# Reading the interface of a minibinder for ribosomal protein uL18

The target is bacterial uL18, a protein of the large ribosomal subunit that associates with 5S rRNA. The site spans a β-sheet, nearby loops and an arginine-rich helix, and the binder is a helical protein of 68 residues. All structures and effects on binding here are computed predictions, not measurements.

Target sequence: MKNITSQQRRLRRRMRSRSRMNGSATTPRISVFRSLRGMYAQLIDDENSKILTSVNSKTDFDKAEDVGERKGKVAVAFVLGKKLALKAKELNITSAVFDRSGYLYHGRVQAVAEGARENGLQF

Starting binder, the first running best: MSESERFVFLMNLLTKEFGGNADYQFHFVYENGIDIDEIVKKNPGLKVEDIAKPLVKIIRKKLKELQQ

The predicted pose of the binder on its target:
Amino acid sequence: MKNITSQQRRLRRRMRSRSRMNGSATTPRISVFRSLRGMYAQLIDDENSKILTSVNSKTDFDKAEDVGERKGKVAVAFVLGKKLALKAKELNITSAVFDRSGYLYHGRVQAVAEGARENGLQF
Amino acid sequence: MSESERFVFLMNLLTKEFGGNADYQFHFVYENGIDIDEIVKKNPGLKVEDIAKPLVKIIRKKLKELQQ
Repeated sequence: MKNITSQQRRLRRRMRSRSRMNGSATTPRISVFRSLRGMYAQLIDDENSKILTSVNSKTDFDKAEDVGERKGKVAVAFVLGKKLALKAKELNITSAVFDRSGYLYHGRVQAVAEGARENGLQF
Repeated sequence: MSESERFVFLMNLLTKEFGGNADYQFHFVYENGIDIDEIVKKNPGLKVEDIAKPLVKIIRKKLKELQQ
């Protein structure tokens, strides 16, 4: 609760300063985010202001996927990243730029990146 | 159109409305309890444009509240 105003100010500042990280249709930006109920990742073409595809942890978790020793929300995020890479392949996309979207690079955010790389998306 | 395709189409309509870095604004909205994908799922019979119009107003209101 008490961190909302501080978080809002930081988010606004990050939104203004993100201009140096741009995706394109051929090398889109991976944008990751969390909700109260799950995790999401999108491929974004900033040059055309277009979202190319999206994955959703609430509908895209597959228990059969090999997650290594990952557990819980980290395992779910890993599977999400693997699925994002599969959707990228369907769009003939093999390269991307990874955007932490204001989160620290560990835990679930790192797991999304690891999963996407496992299924061949390069960044 | 599949549910996934309807969601991406909606998000692109919203992106046109909110401009550059719109995804960060949507991330913030999601973090604060508005799951846009659930709204699409719950309204399969509506045209995406008819979902988008009232949703723009809701999102603008929420972002304004969070700025104060």

Substitutions always refer to the binder, and target residues are identified as such.

## Candidate 1: Q25M + L55A + L66E

Bearing Q25M + L55A + L66E, the binder is predicted to bind less strongly. Positions 25 and 55 have no lasting target contact before or after, while position 66, in helix 4, loses its backbone hydrogen bond to target Q8. The binder also moves, breaking its hydrogen bonds from Y24 to target D99 and from H27 to target S31. The starting design stays.

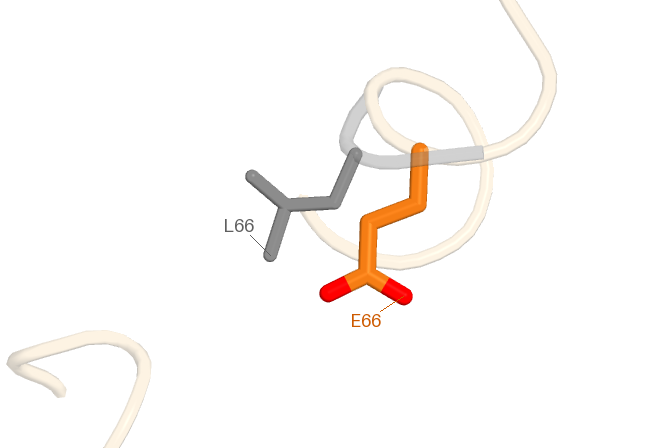
L66E, with the old binder overlaid on the new pose and no target residue near enough to draw; close-ups show old side chains gray, new ones orange and target residues blue. Throughout, dashed lines are the polar contacts of just the one model drawn; the text counts only contacts that most of the models share.

## Candidate 2: V8P + Q25F + E31I + L66V

With V8P + Q25F + E31I + L66V, predicted binding weakens sharply, and the binder cannot be placed reliably. Its V8 had rested against target T53, and its E31 had hydrogen-bonded to target Y103. Proline may disrupt helix 1, and isoleucine's side chain cannot hydrogen-bond, but neither effect is isolated.

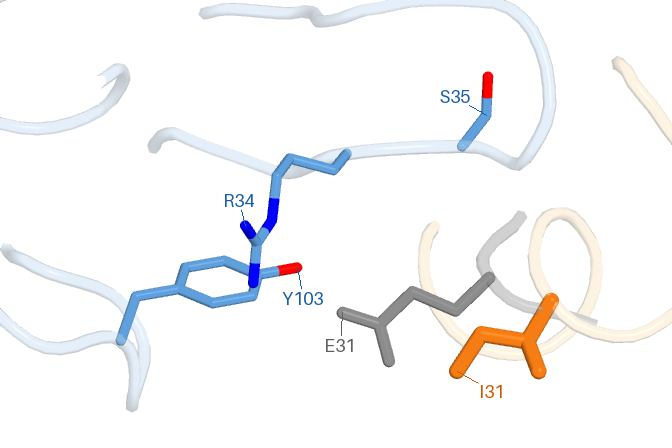
E31I, overlaid on the earlier pose, with target R34, S35 and Y103.

## Candidate 3: Y24F + Q25Y + F28L + Q67F

The modelled interaction between the target and the Y24F + Q25Y + F28L + Q67F variant suffers. Without its hydroxyl, residue 24 in helix 2 loses the hydrogen bond to target D99 and lies against target R10, L11 and R14. Residue 28 gives up target Q8 and L11. Binder F67 meets target L11 and Y25 grazes it, apparently too little compensation.

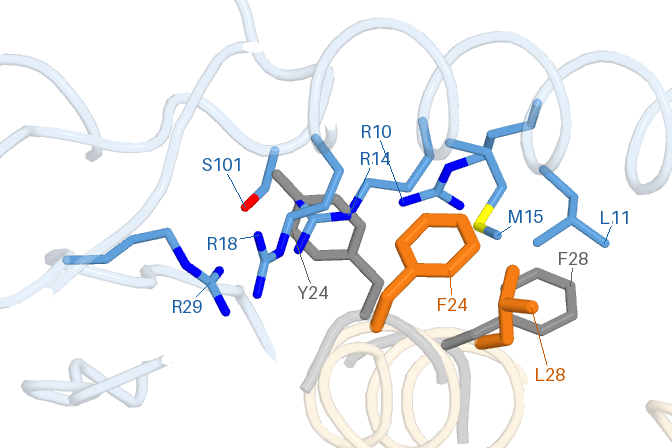
Y24F and F28L, with target R10, L11, R14, M15, R18, R29 and S101.

## Candidate 4: L66E

Bearing L66E alone, the binder is expected to bind less strongly. The backbone hydrogen bond to target Q8 fades to a glancing contact, and helix 1 loses contacts with target I51, T53 and K87. Glutamate finds no charged partner here, and the distant losses suggest that the binder sits slightly differently.

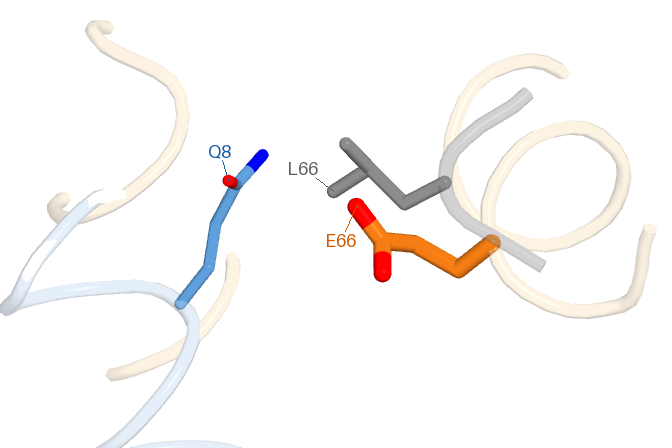
L66E and target Q8, with the old binder overlaid on the new pose.

## Candidate 5: K16E + A22P + D23S + F26M

With K16E + A22P + D23S + F26M, predicted binding improves, and the binder repositions. In helix 2, residues 22 and 26 previously had no stable contacts. Now P22 nestles against target I44, S49, K50 and I51, while M26 covers target F33, Y40 and Q42. Binder S23 trades aspartate's salt bridge with target R29 for a hydrogen bond and keeps the bond to target S31. Position 16 stays out of contact.

Proline suits the start of a helix, and flexible methionine can adapt to an aromatic surface, so better packing is a plausible explanation. All four substitutions enter the running best, with the credit shared.

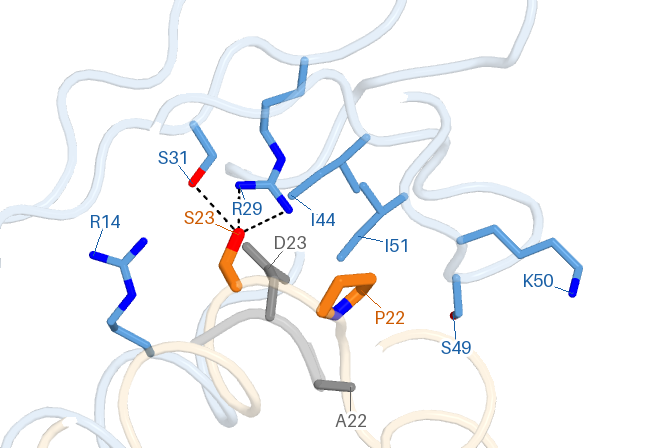
D23S and A22P, with target R14, R29, S31, I44, S49, K50 and I51.

## Candidate 6: N21P + Y24F + F28Y

The computed interaction between the target and the N21P + Y24F + F28Y variant suffers badly, leaving no trustworthy placement. The binder's loop residue N21 had touched target M21, whereas residues 24 and 28 had little or no contact. A proline directly before P22 may overconstrain the backbone, though this is untested alone.

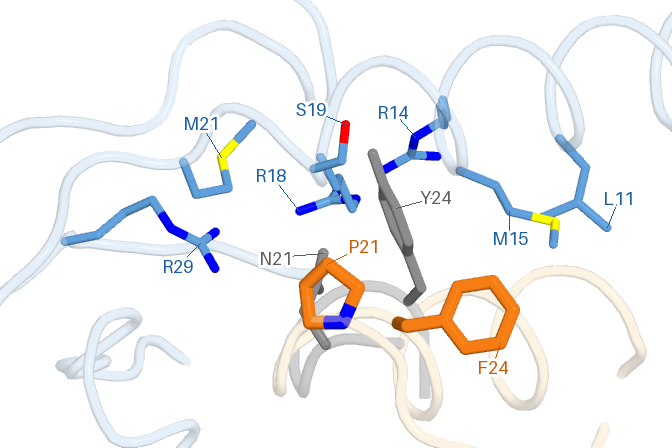
Y24F and N21P, with target L11, R14, M15, R18, S19, M21 and R29.

## Candidate 7: F7M + Y24W + D35E

Bearing F7M + Y24W + D35E, the binder is predicted to bind far less strongly. Residue 7 loosens against target S54, and residue 35 switches its salt bridge from target R37 to K58. Binder W24 reaches target R14, M15 and F33, but the binder moves and its Y30 loses a hydrogen bond to target Y40. New contacts at one position need not improve the whole interface.

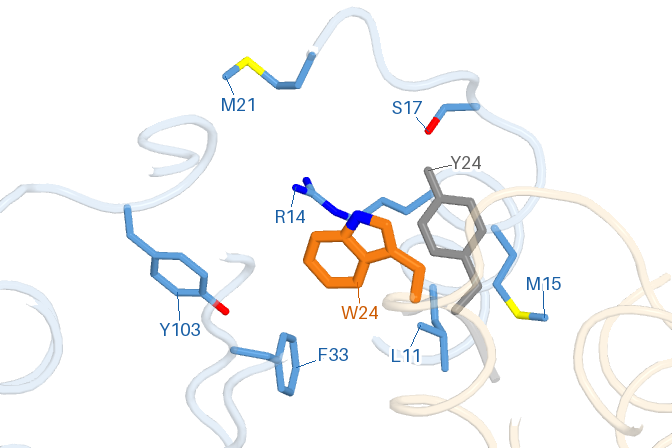
Y24W, with target L11, R14, M15, S17, M21, F33 and Y103.

## Candidate 8: E3R

With E3R, predicted binding improves. The glutamate in helix 1 had no regular partner, whereas arginine lies against target T59. Its longer reach probably matters, since it forms no salt bridge. Elsewhere, binder E31 gains a backbone hydrogen bond to target Q7, and binder D37 loses its bond to target Y40. E3R joins the running best.

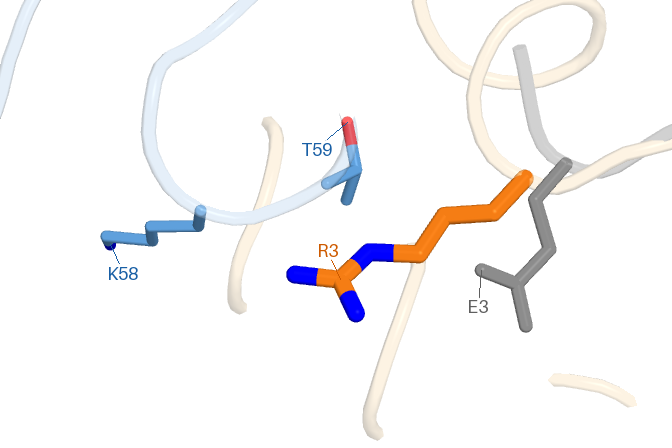
E3R, with target K58 and T59.

## Candidate 9: L66E

The modelled interaction between the target and this L66E variant is essentially unaffected. Leucine had touched target Q8 and made a backbone hydrogen bond to target R12, and glutamate keeps neither. Those contacts seem dispensable here, although the same substitution hurt the starting design. The running best retains leucine.

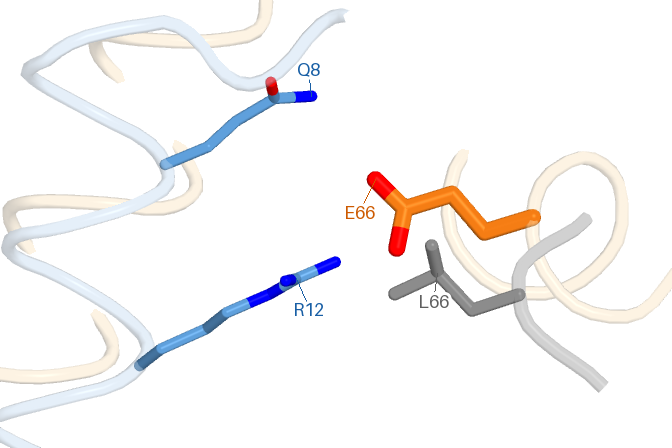
L66E, with target Q8 and R12.

## Candidate 10: G20N + M26W + F28I + E31Q

Bearing G20N + M26W + F28I + E31Q, the binder is expected to bind much less strongly, and its position becomes uncertain. Every changed residue had a contact: G20 through its backbone with target S49, M26 with the sheet, F28 with target L11, and E31 through a salt bridge with target R14. Tryptophan may crowd the sheet and glutamine removes the charge, but the causes cannot be separated.

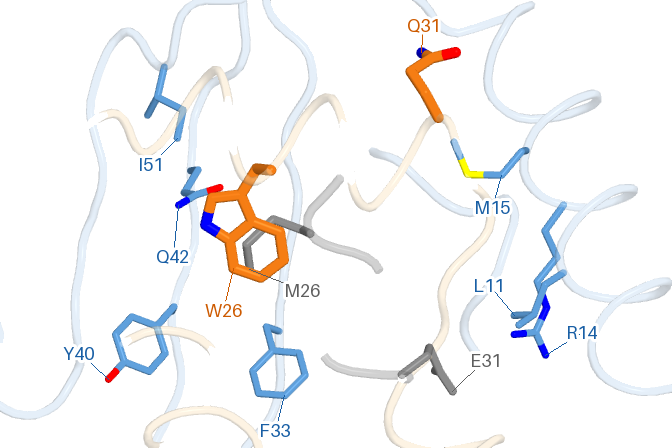
M26W and E31Q, with target L11, R14, M15, F33, Y40, Q42 and I51.

## Candidate 11: N21T + P54I + L66E

With N21T + P54I + L66E, predicted binding weakens greatly, and no dependable arrangement emerges. Binder N21 had only brushed target R18 and R29, and binder P54 had no persistent contact. Because L66E alone is neutral in this background, the other two may disturb the binder's own shape, which the contacts cannot confirm.

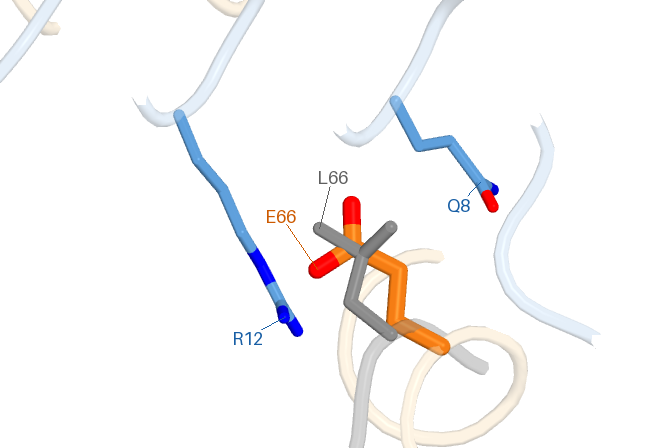
L66E, overlaid on the earlier pose, with target Q8 and R12.

## Candidate 12: T15I

The computed interaction between the target and the T15I variant suffers severely. Threonine in helix 1 only skimmed target S49, while isoleucine presses against target S49 and I51. The binder is displaced, its P22 loses target S49 and K50, and its S4 loses a hydrogen bond to the backbone of target S54. The larger, nonpolar side chain seems to pry neighbouring contacts apart.

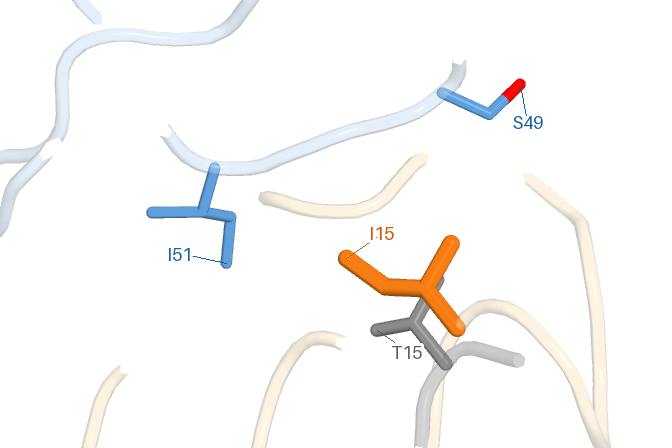
T15I, with target S49 and I51.

## Candidate 13: E31D + L63M + L66E

Bearing E31D + L63M + L66E, the binder is predicted to bind more strongly. Residue 31 leaves target Q7, L11 and R14, and the shorter aspartate meets target Q8 and forms a salt bridge with target R12. Binder E66 now also pairs with that arginine, while position 63 stays out of contact. Binder Y24 gains contact with target R12 and R16, and binder H27 with target L11.

Glutamate 66 had no such partner in candidates 4 and 9, so its value probably depends on the surrounding arrangement. All three substitutions enter the running best.

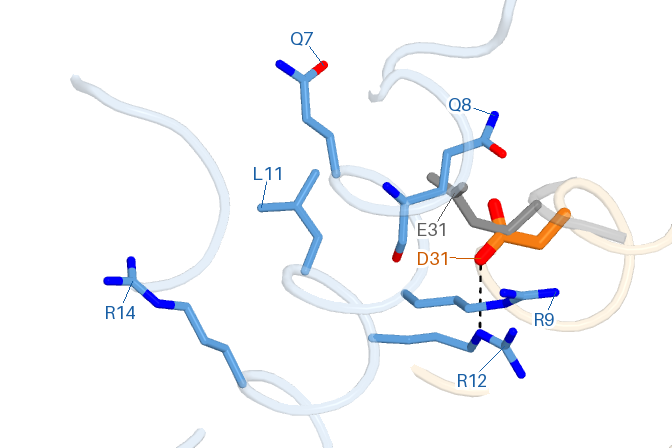
E31D, with target Q7, Q8, R9, L11, R12 and R14.

## Candidate 14: S23D + M26F + D31E + L55A

With S23D + M26F + D31E + L55A, predicted binding weakens greatly. Binder D23 forms salt bridges with target R18 and R29 but also approaches the like charge of target D99. Binder F26 keeps methionine's partners, and position 55 still has none. Residue 31 loses its salt bridge to target R12, and binder H27 and F28 lose that arginine too. Repulsion and the loosened hold on target R12 may both contribute.

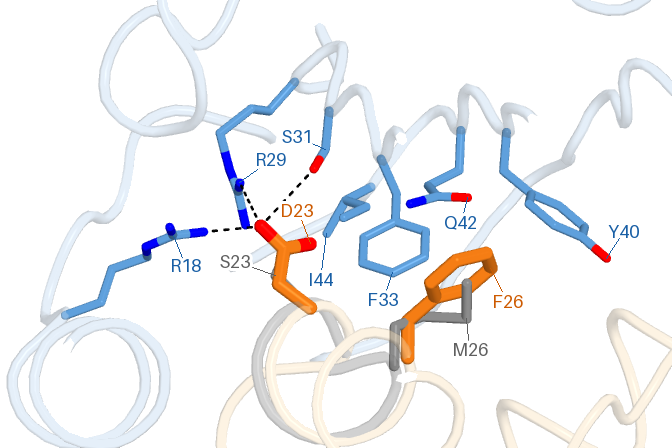
S23D and M26F, with target R18, R29, S31, F33, Y40, Q42 and I44.

## Candidate 15: Q67A

The modelled interaction between the target and the Q67A variant is about the same. Neither side chain at this end of helix 4 holds a target contact, so there is probably little to lose. The running best keeps glutamine.

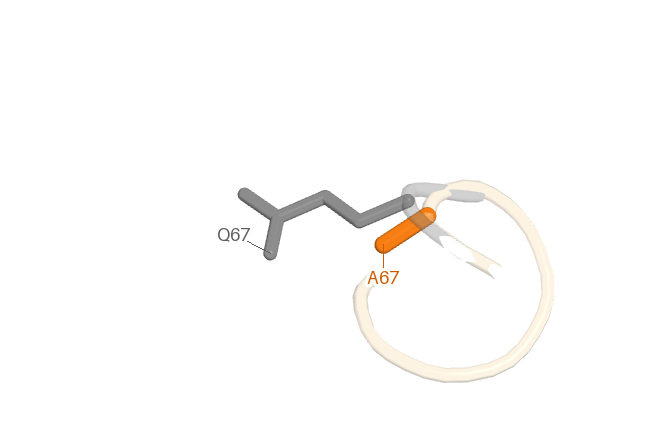
Q67A, with no target residue near enough to draw.

## Candidate 16: F7W

Bearing F7W, the binder is expected to bind with roughly unchanged strength. Tryptophan keeps phenylalanine's contacts with target Y40 and S54 and adds target Q42 and I51. The larger ring appears to fit without benefit, and phenylalanine stays.

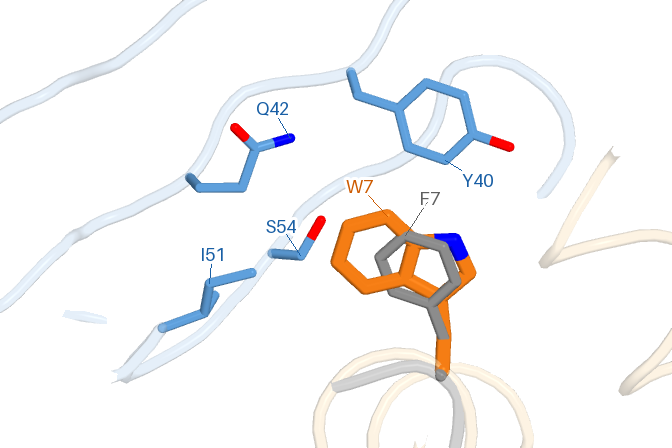
F7W, with target Y40, Q42, I51 and S54.

## What this target wants from a binder

The best design overall is candidate 13, which carries E3R + K16E + A22P + D23S + F26M + E31D + L63M + L66E. Its interface is modelled with confidence, and its predicted binding is far better than that of the starting design.

Final binder: MSRSERFVFLMNLLTEEFGGNPSYQMHFVYDNGIDIDEIVKKNPGLKVEDIAKPLVKIIRKKMKEEQQ

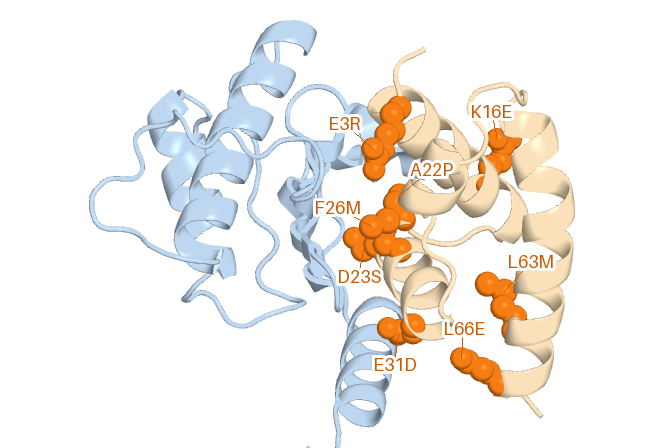
The final complex, with the target pale blue, the binder pale orange and side chains that differ from the start as orange spheres.

Along the target's sheet and adjoining loop, the predictions favor arginine at binder position 3, an aromatic ring at 7, and nonpolar V8 and M11 beside target I51. In helix 2 they favor proline at 22, a small neutral hydrogen-bonding residue at 23, and methionine at 26 alongside Y30 over target F33 and Y40.

At the target's basic helix, they favor acidic D31 and E66 paired with target R12, with binder Y24, H27 and F28 gathered around it. Much of this support comes from grouped substitutions, so the combinations are better established than their parts.

The predictions argue most directly against isoleucine at binder position 15. More tentatively, they disfavor proline within helix 1, replacing binder N21 or Y24, and placing an acid near target D99. Added bulk or charge appears useful only when the neighbouring contacts can accommodate it.